Designing an antibody against a bacterial MmcQ-like protein

This site on a bacterial MmcQ-like protein poses a mixed chemical problem: aromatic rings, prolines and methionines lie among charged side chains, across loops and strands. A binder must cover nonpolar surface while compensating any polar groups it takes out of water.

Target sequence: MLQQEIEDYLDLFPEAESGYPFGPEARVYKVLGKMFALLAIHRGELSMTVKGTPADNELLVSQFKGIIPGYHMNKQHWVTVSLESDVNDGMIRDLAAQSYKLVVSTLPKAQQKRLQLLGA

Starting antibody Fv: VH: QVQLVQSGAEVKKPGASVKVSCKASGYTIEDYALNWMRQAPGQGLEWMGWILGFFDAITYADKFQGRVTFTLDTSISTAYMELSRLRSDDTAVYYCARAPSQDQSHIFAYWGQGTLVTVSS VL: DVVMTQSPLSLPVTLGQPASISCRSSQSLLFEENINFLHWYLQKPGQSPQLLIYLASNRASGVPDRFSGSGSGTDFTLKISRVEAEDVGVYYCMQSFSKPYTFGQGTKLEIK

Co-folded model of the target and the binder:
Amino acid sequence: MLQQEIEDYLDLFPEAESGYPFGPEARVYKVLGKMFALLAIHRGELSMTVKGTPADNELLVSQFKGIIPGYHMNKQHWVTVSLESDVNDGMIRDLAAQSYKLVVSTLPKAQQKRLQLLGA
Amino acid sequence: QVQLVQSGAEVKKPGASVKVSCKASGYTIEDYALNWMRQAPGQGLEWMGWILGFFDAITYADKFQGRVTFTLDTSISTAYMELSRLRSDDTAVYYCARAPSQDQSHIFAYWGQGTLVTVSS
Amino acid sequence: DVVMTQSPLSLPVTLGQPASISCRSSQSLLFEENINFLHWYLQKPGQSPQLLIYLASNRASGVPDRFSGSGSGTDFTLKISRVEAEDVGVYYCMQSFSKPYTFGQGTKLEIK
Repeated sequence: MLQQEIEDYLDLFPEAESGYPFGPEARVYKVLGKMFALLAIHRGELSMTVKGTPADNELLVSQFKGIIPGYHMNKQHWVTVSLESDVNDGMIRDLAAQSYKLVVSTLPKAQQKRLQLLGA
Repeated sequence: QVQLVQSGAEVKKPGASVKVSCKASGYTIEDYALNWMRQAPGQGLEWMGWILGFFDAITYADKFQGRVTFTLDTSISTAYMELSRLRSDDTAVYYCARAPSQDQSHIFAYWGQGTLVTVSS
Repeated sequence: DVVMTQSPLSLPVTLGQPASISCRSSQSLLFEENINFLHWYLQKPGQSPQLLIYLASNRASGVPDRFSGSGSGTDFTLKISRVEAEDVGVYYCMQSFSKPYTFGQGTKLEIK
């Protein structure tokens, strides 16, 4: 998956904003102040770090060479996905969408309702 | 109000290790990046790396890779910097500094008072 | 590593007069045509550094409006419109574009 393709997809989530809180090496996508995706080069490959449940993340890491526990992240709740390995484009999009939903579920209820209206 | 209070001055011999503490008050220590810098006597500032408690992430400047360790004890709101295999050119004042926000982790808004580490035989 | 070069290294100034400090980087600090990863700190005598200006031109909280930052790419300037006695100290520029983050060698501002 190409860098522009994943960036275009991440930009489509309701209220998604991106920036460089750690400098230019990593582009961070946030929804209302909470990170849901991070794009960076990891070991020479474009990679996306996203949130998931510990159970799903453990399974993903066991099944895919291109998925590792979150690099420099809480390893139970984050995975780093190579966009240049054995994970297909559809799955990459699905993992980003799952991360967005999980992060939104941690927001105050009023904010969750506002985002549902914008996404509906 | 945000405050960072560091441990007192230390005198060490070459080959020893030093562990400098940085106690945070006025905020939750793991919520913001904490950067470590040093300043040799009469010299400028040198960045040593950072710890991002909210991501369990650490970066060390290459010069210190293999000799420095950053840790965080959230139960006592305290960060630590440990530098091993000390040399005389490690004599410096060591600083911890907090970022102004989670979105500007590479900027140093609040500084500890500094800890002088002297390495001499 | 990105080398940060400050000029002048020593800056004697008369109270109430303007002051200007230059900072040049060995590579561009401009990202996506609008973000300069360049910051200014002041270290007053016997004190820890304090943030003055971030991202080239933004004043940190509590910094007087007589301090201003400008520049882009490789050339940056800190200006003090009217120097006061409390402005004495060493001024450092710092880049956070590329790790390791690096500081200039410092400019010591003194009152004549």

All structures and binding effects described here are predicted by computation, not measured. HC and LC mark the antibody's heavy and light chains, each numbered sequentially, and residues without a chain label belong to the target. The parent is the best design so far.

1. Problem: HC Phe54 and HC Phe55 contact Phe22, the latter also reaching Met35 and Met73. LC Phe31 rests against Tyr20 and Pro24, and LC Lys99 forms a salt bridge with Glu25. What happens with HC F54R, HC F55L, LC F31W and LC K99Y together? Solution: The mutant scores far below the parent and has no reliable modelled placement. Several contacts are at stake, so no single mutation can be blamed.

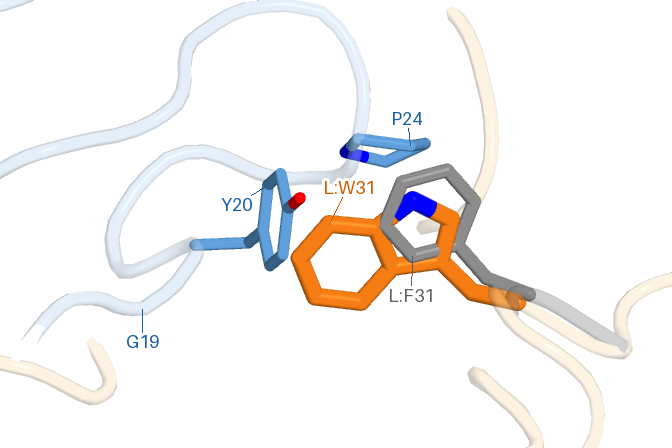
LC F31W is overlaid on the parent's pose near Gly19, Tyr20 and Pro24, with the old side chain gray, the new orange and target residues blue. These views use one predicted model apiece and draw its polar contacts as dashes; some don't hold up in repeat predictions, and the text doesn't count them.

2. Problem: LC Ser98, in CDR-L3, has no persistent target contact. Does LC S98G matter? Solution: It underperforms in silico. The binding geometry is uncertain, so contacts offer no explanation, though glycine may loosen the loop.

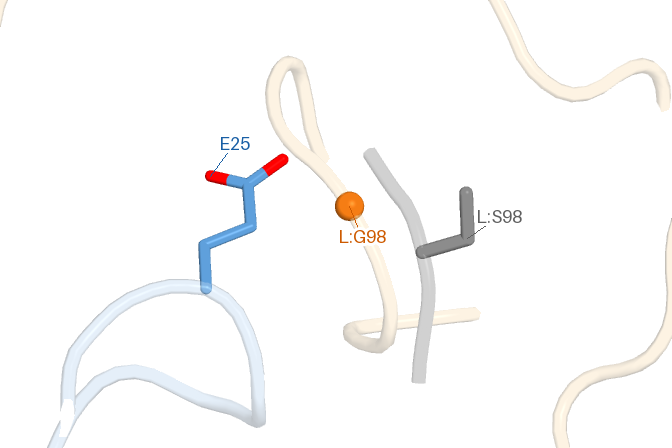
LC S98G is shown with Glu25.

3. Problem: LC Phe37, in CDR-L1, lies against Gly23 and Pro24. How does LC F37T fare? Solution: It falls far below the parent, with no dependable docking arrangement. A small, polar threonine probably cannot cover the glycine and proline as a broad ring does.

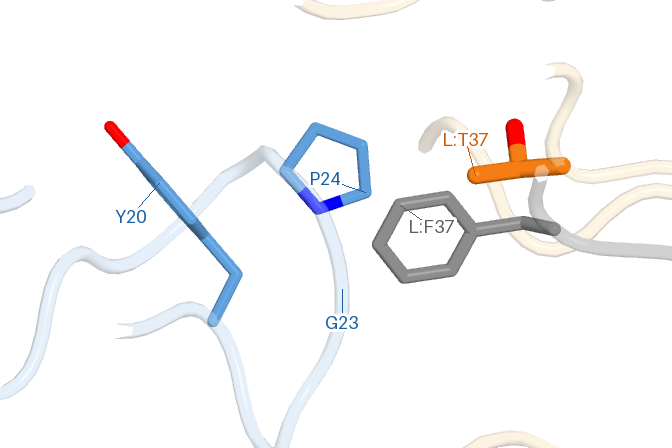
LC F37T appears beside Tyr20, Gly23 and Pro24.

4. Problem: HC Trp50, in CDR-H2, contacts Phe22. What does HC W50A do? Solution: The mutant scores about level with the parent, which is retained. Alanine makes no lasting contact. HC Phe55 trades Met73 for Pro21 and Val28, and HC Ser105 settles against Pro21, which may offset the missing ring.

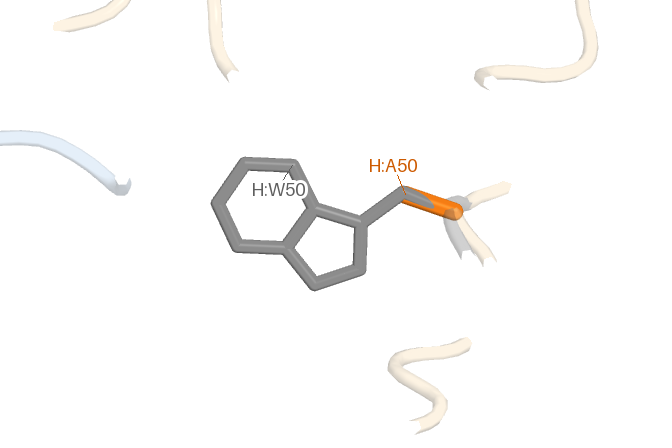
HC W50A is shown with the parent overlaid on the mutant's pose.

5. Problem: What if LC F37L puts an aliphatic side chain in place of the ring over Gly23 and Pro24? Solution: This mutant greatly underperforms in silico and cannot be placed reliably. Together with threonine, leucine suggests that the ring's size and flat face matter beyond hydrophobicity alone.

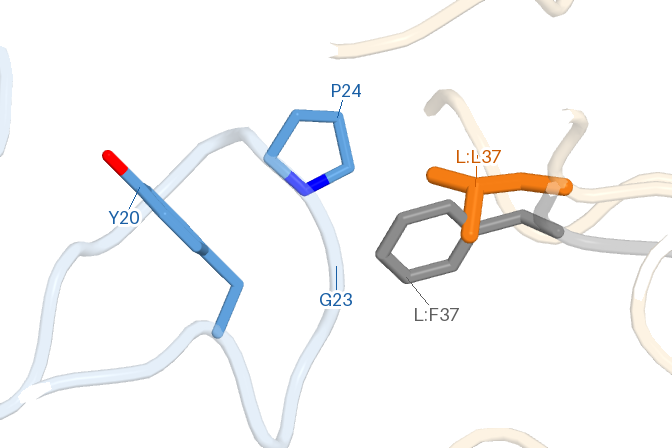
LC F37L is drawn with Tyr20, Gly23 and Pro24.

6. Problem: HC Phe54, in CDR-H2, leans on Phe22. How does HC F54Q compare? Solution: It outperforms the parent in silico and replaces it. Glutamine only grazes Gly33 and Lys34. A polar side chain may suit that neighborhood, but such light contacts do not fully explain the gain.

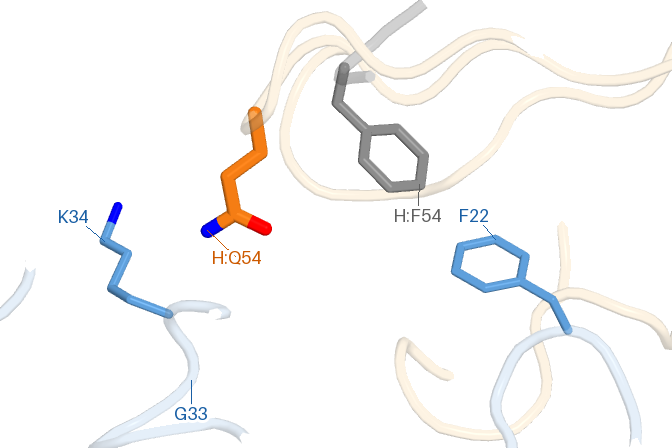
HC F54Q is shown with Phe22, Gly33 and Lys34.

7. Problem: HC Asp56 contacts and hydrogen-bonds to Asn74, LC Glu32 brushes Tyr20, LC Phe37 covers Gly23 and Pro24, and LC Ser98 now hydrogen-bonds to Glu25. What follows from HC D56T, LC E32F, LC F37L and LC S98Y? Solution: The combination scores far below the parent, without a trustworthy pose. LC F37L, already costly alone, probably contributes, though the others may too.

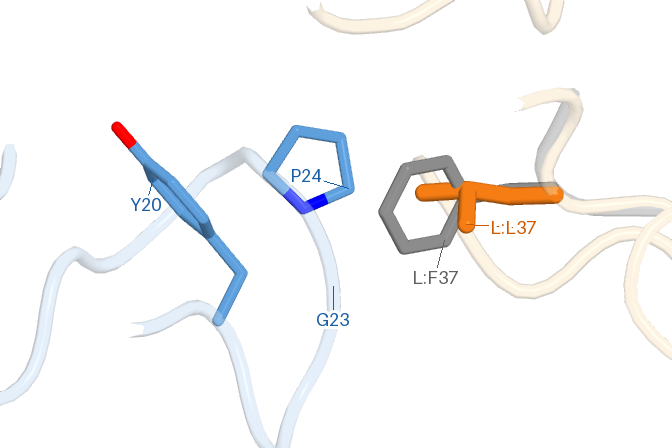
LC F37L is overlaid on the parent's pose beside Tyr20, Gly23 and Pro24.

8. Problem: HC Ile58, in CDR-H2, hydrogen-bonds to His72 through its backbone. What is the effect of HC I58N? Solution: Scoring above the parent, this mutant is carried forward. Asparagine keeps the same backbone bonds, so the contacts leave the improvement unexplained.

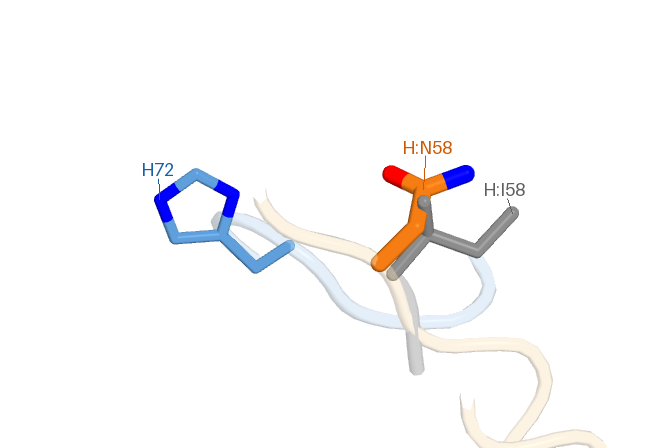
HC I58N appears next to His72.

9. Problem: HC Asn58 bonds to His72, HC Asp103 forms a salt bridge with Lys30, LC Glu32 skims Tyr20, and LC Phe97 contacts Pro24. How do HC N58V, HC D103E, LC E32K and LC F97Y fare together? Solution: The mutant roughly matches the parent in silico and is not adopted. The His72 and Pro24 contacts persist. LC Lys32 rests against Tyr20, while HC Glu103 lacks the salt bridge and only brushes Tyr20 and Pro21. Gains and losses may cancel.

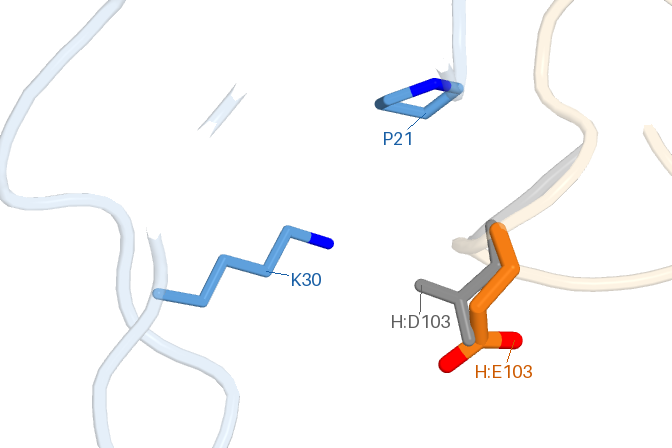
HC D103E is drawn with Pro21 and Lys30.

10. Problem: HC Phe55, in CDR-H2, sits against Met35 and Met73. What does HC F55D bring? Solution: It outperforms in silico and becomes the parent. HC Asp55 contacts Lys34 and Met35, hydrogen-bonds to the Met35 backbone, and bonds through its own backbone to Trp78. These polar contacts with the strands apparently outweigh losing the bridge from HC Asp103 to Lys30 and some contacts between HC Asp56 and Asn74.

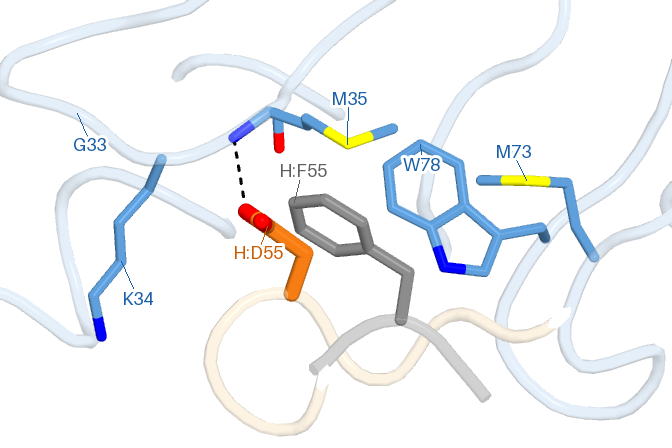
HC F55D is shown among Gly33, Lys34, Met35, Met73 and Trp78.

11. Problem: LC Ser96, in CDR-L3, lightly touches Phe22, Gly23 and Pro24. How does LC S96M fare? Solution: It scores far below the parent. Methionine merely skims Gly23 and Pro24, while HC His106 leaves Phe22 and gains a hydrogen bond to the Pro21 backbone. The added bulk may disturb packing around Phe22.

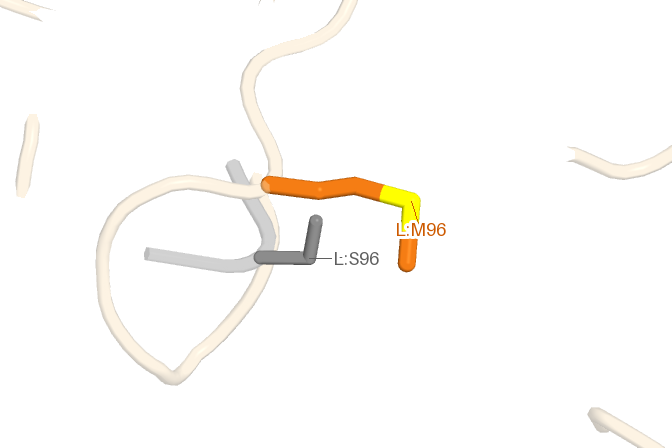
LC S96M is seen in close-up.

12. Problem: HC Asp55 engages Lys34, Met35 and Trp78. In CDR-H3, HC Gln102 grazes Pro21 and Lys30, HC Gln104 grazes Pro21, and HC Ser105 contacts Phe22 and shares a backbone hydrogen bond with Pro21. What comes of HC D55Q, HC Q102W, HC Q104M and HC S105W? Solution: The mutant underperforms by a wide margin in silico, and its placement is unresolved. Crowding in CDR-H3 and loss of the aspartate are both plausible, but neither is isolated.

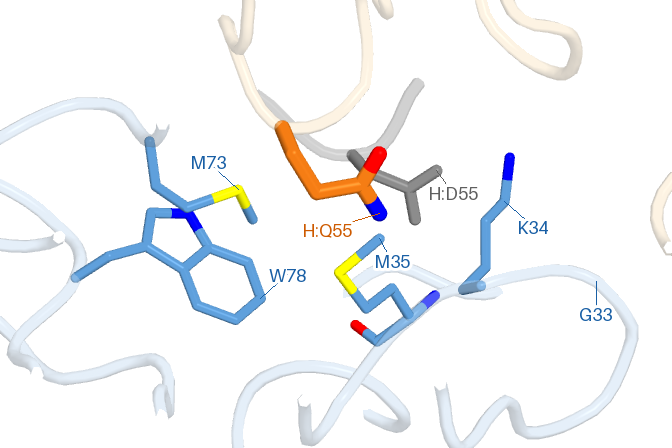
HC D55Q appears with Gly33, Lys34, Met35, Met73 and Trp78.

13. Problem: LC Ser98 hydrogen-bonds to Glu25. What does LC S98Y do alone? Solution: The result lies far below the parent. Tyrosine contacts and hydrogen-bonds to Glu17 instead, and the antibody shifts on the target. The large ring probably does not fit the arrangement that serine allows.

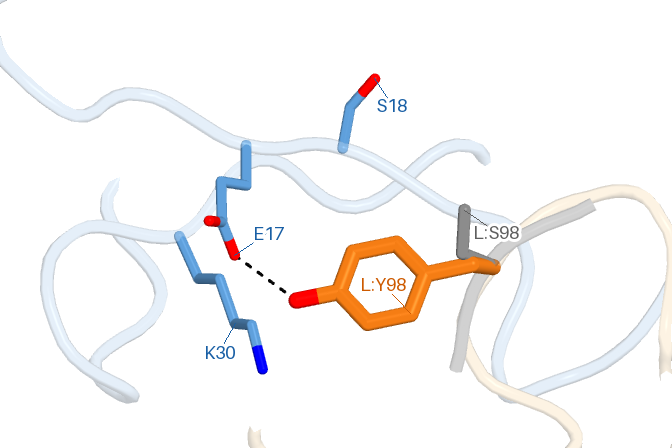
LC S98Y is shown near Glu17, Ser18 and Lys30, with the parent overlaid on the mutant's pose.

14. Problem: HC Thr28 in CDR-H1 and HC Ala99 in CDR-H3 have no lasting target contacts, HC Asp103 now only brushes Tyr20 and Pro21, and the LC Lys99 backbone bonds to Glu25. How do HC T28I, HC A99G, HC D103E and LC K99M compare? Solution: Together they score above the parent, and all are kept. HC Glu103 forms a salt bridge with Lys30, LC Met99 adds contact with Phe22 while keeping the Glu25 bond, and HC Asp56 again nestles against Asn74. HC Ile28 and HC Gly99 stay off the target. The bridge and added packing are likely contributors, though this mutant cannot separate them.

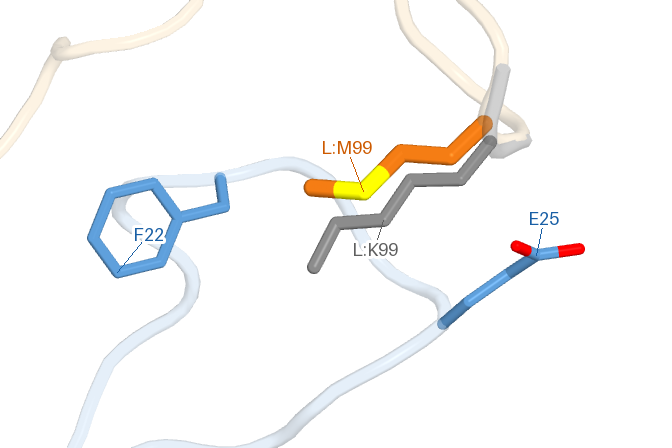
LC K99M is drawn with Phe22 and Glu25.

15. Problem: HC Glu103 pairs with Lys30. What happens on reverting it with HC E103D? Solution: The mutant underperforms in silico, so glutamate stays. Aspartate holds no steady contact and the antibody moves. HC Asp55 loses its Lys34 contact and Met35 backbone bond, which HC Gln54 takes over while releasing Gly33. Glutamate's extra reach probably helps in this parent, although it gives no bridge in mutant 9.

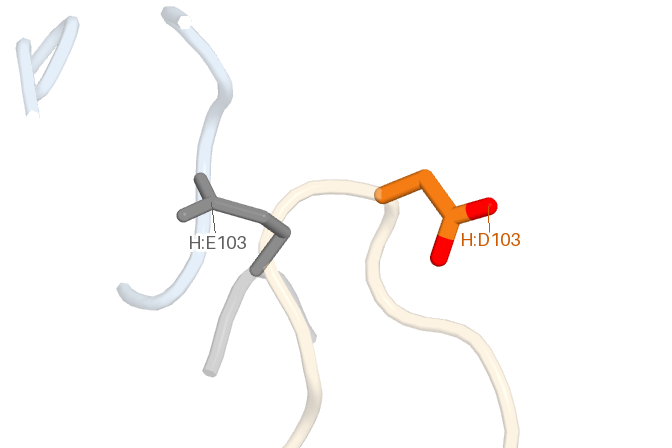
HC E103D is shown with the parent overlaid on the mutant's pose.

The best design is mutant 14, which scores far above the start and has a confidently predicted interface. It carries HC T28I, HC F54Q, HC F55D, HC I58N, HC A99G, HC D103E and LC K99M.

Final sequence: VH: QVQLVQSGAEVKKPGASVKVSCKASGYIIEDYALNWMRQAPGQGLEWMGWILGQDDANTYADKFQGRVTFTLDTSISTAYMELSRLRSDDTAVYYCARGPSQEQSHIFAYWGQGTLVTVSS VL: DVVMTQSPLSLPVTLGQPASISCRSSQSLLFEENINFLHWYLQKPGQSPQLLIYLASNRASGVPDRFSGSGSGTDFTLKISRVEAEDVGVYYCMQSFSMPYTFGQGTKLEIK

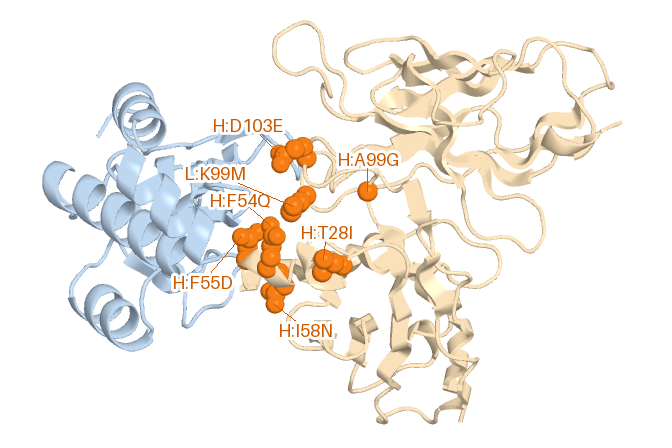
The final complex shows the target in pale blue and the antibody in pale orange, with side chains that differ from the start as orange spheres.

The predictions favor aromatic cover for the target loop from Tyr20 to Glu25. The evidence is clearest for LC Phe37, which shares Pro24 with LC Phe31 and LC Phe97. Phe22 is met by HC Ser105, HC His106, LC Met99 and HC Trp50, although that tryptophan appears dispensable.

Elsewhere they favor polar side chains: HC Gln54 by Gly33, HC Asp55 at the Met35 backbone, and HC Glu103, long enough to reach Lys30 in the final setting. HC Asp56 bonds to Asn74 and His77, and HC Asn58 is preferred to isoleucine for unclear reasons.

They disfavor trading the LC Phe37 ring for a smaller side chain, adding bulk at LC Ser96 or LC Ser98, and reducing LC Ser98 to glycine.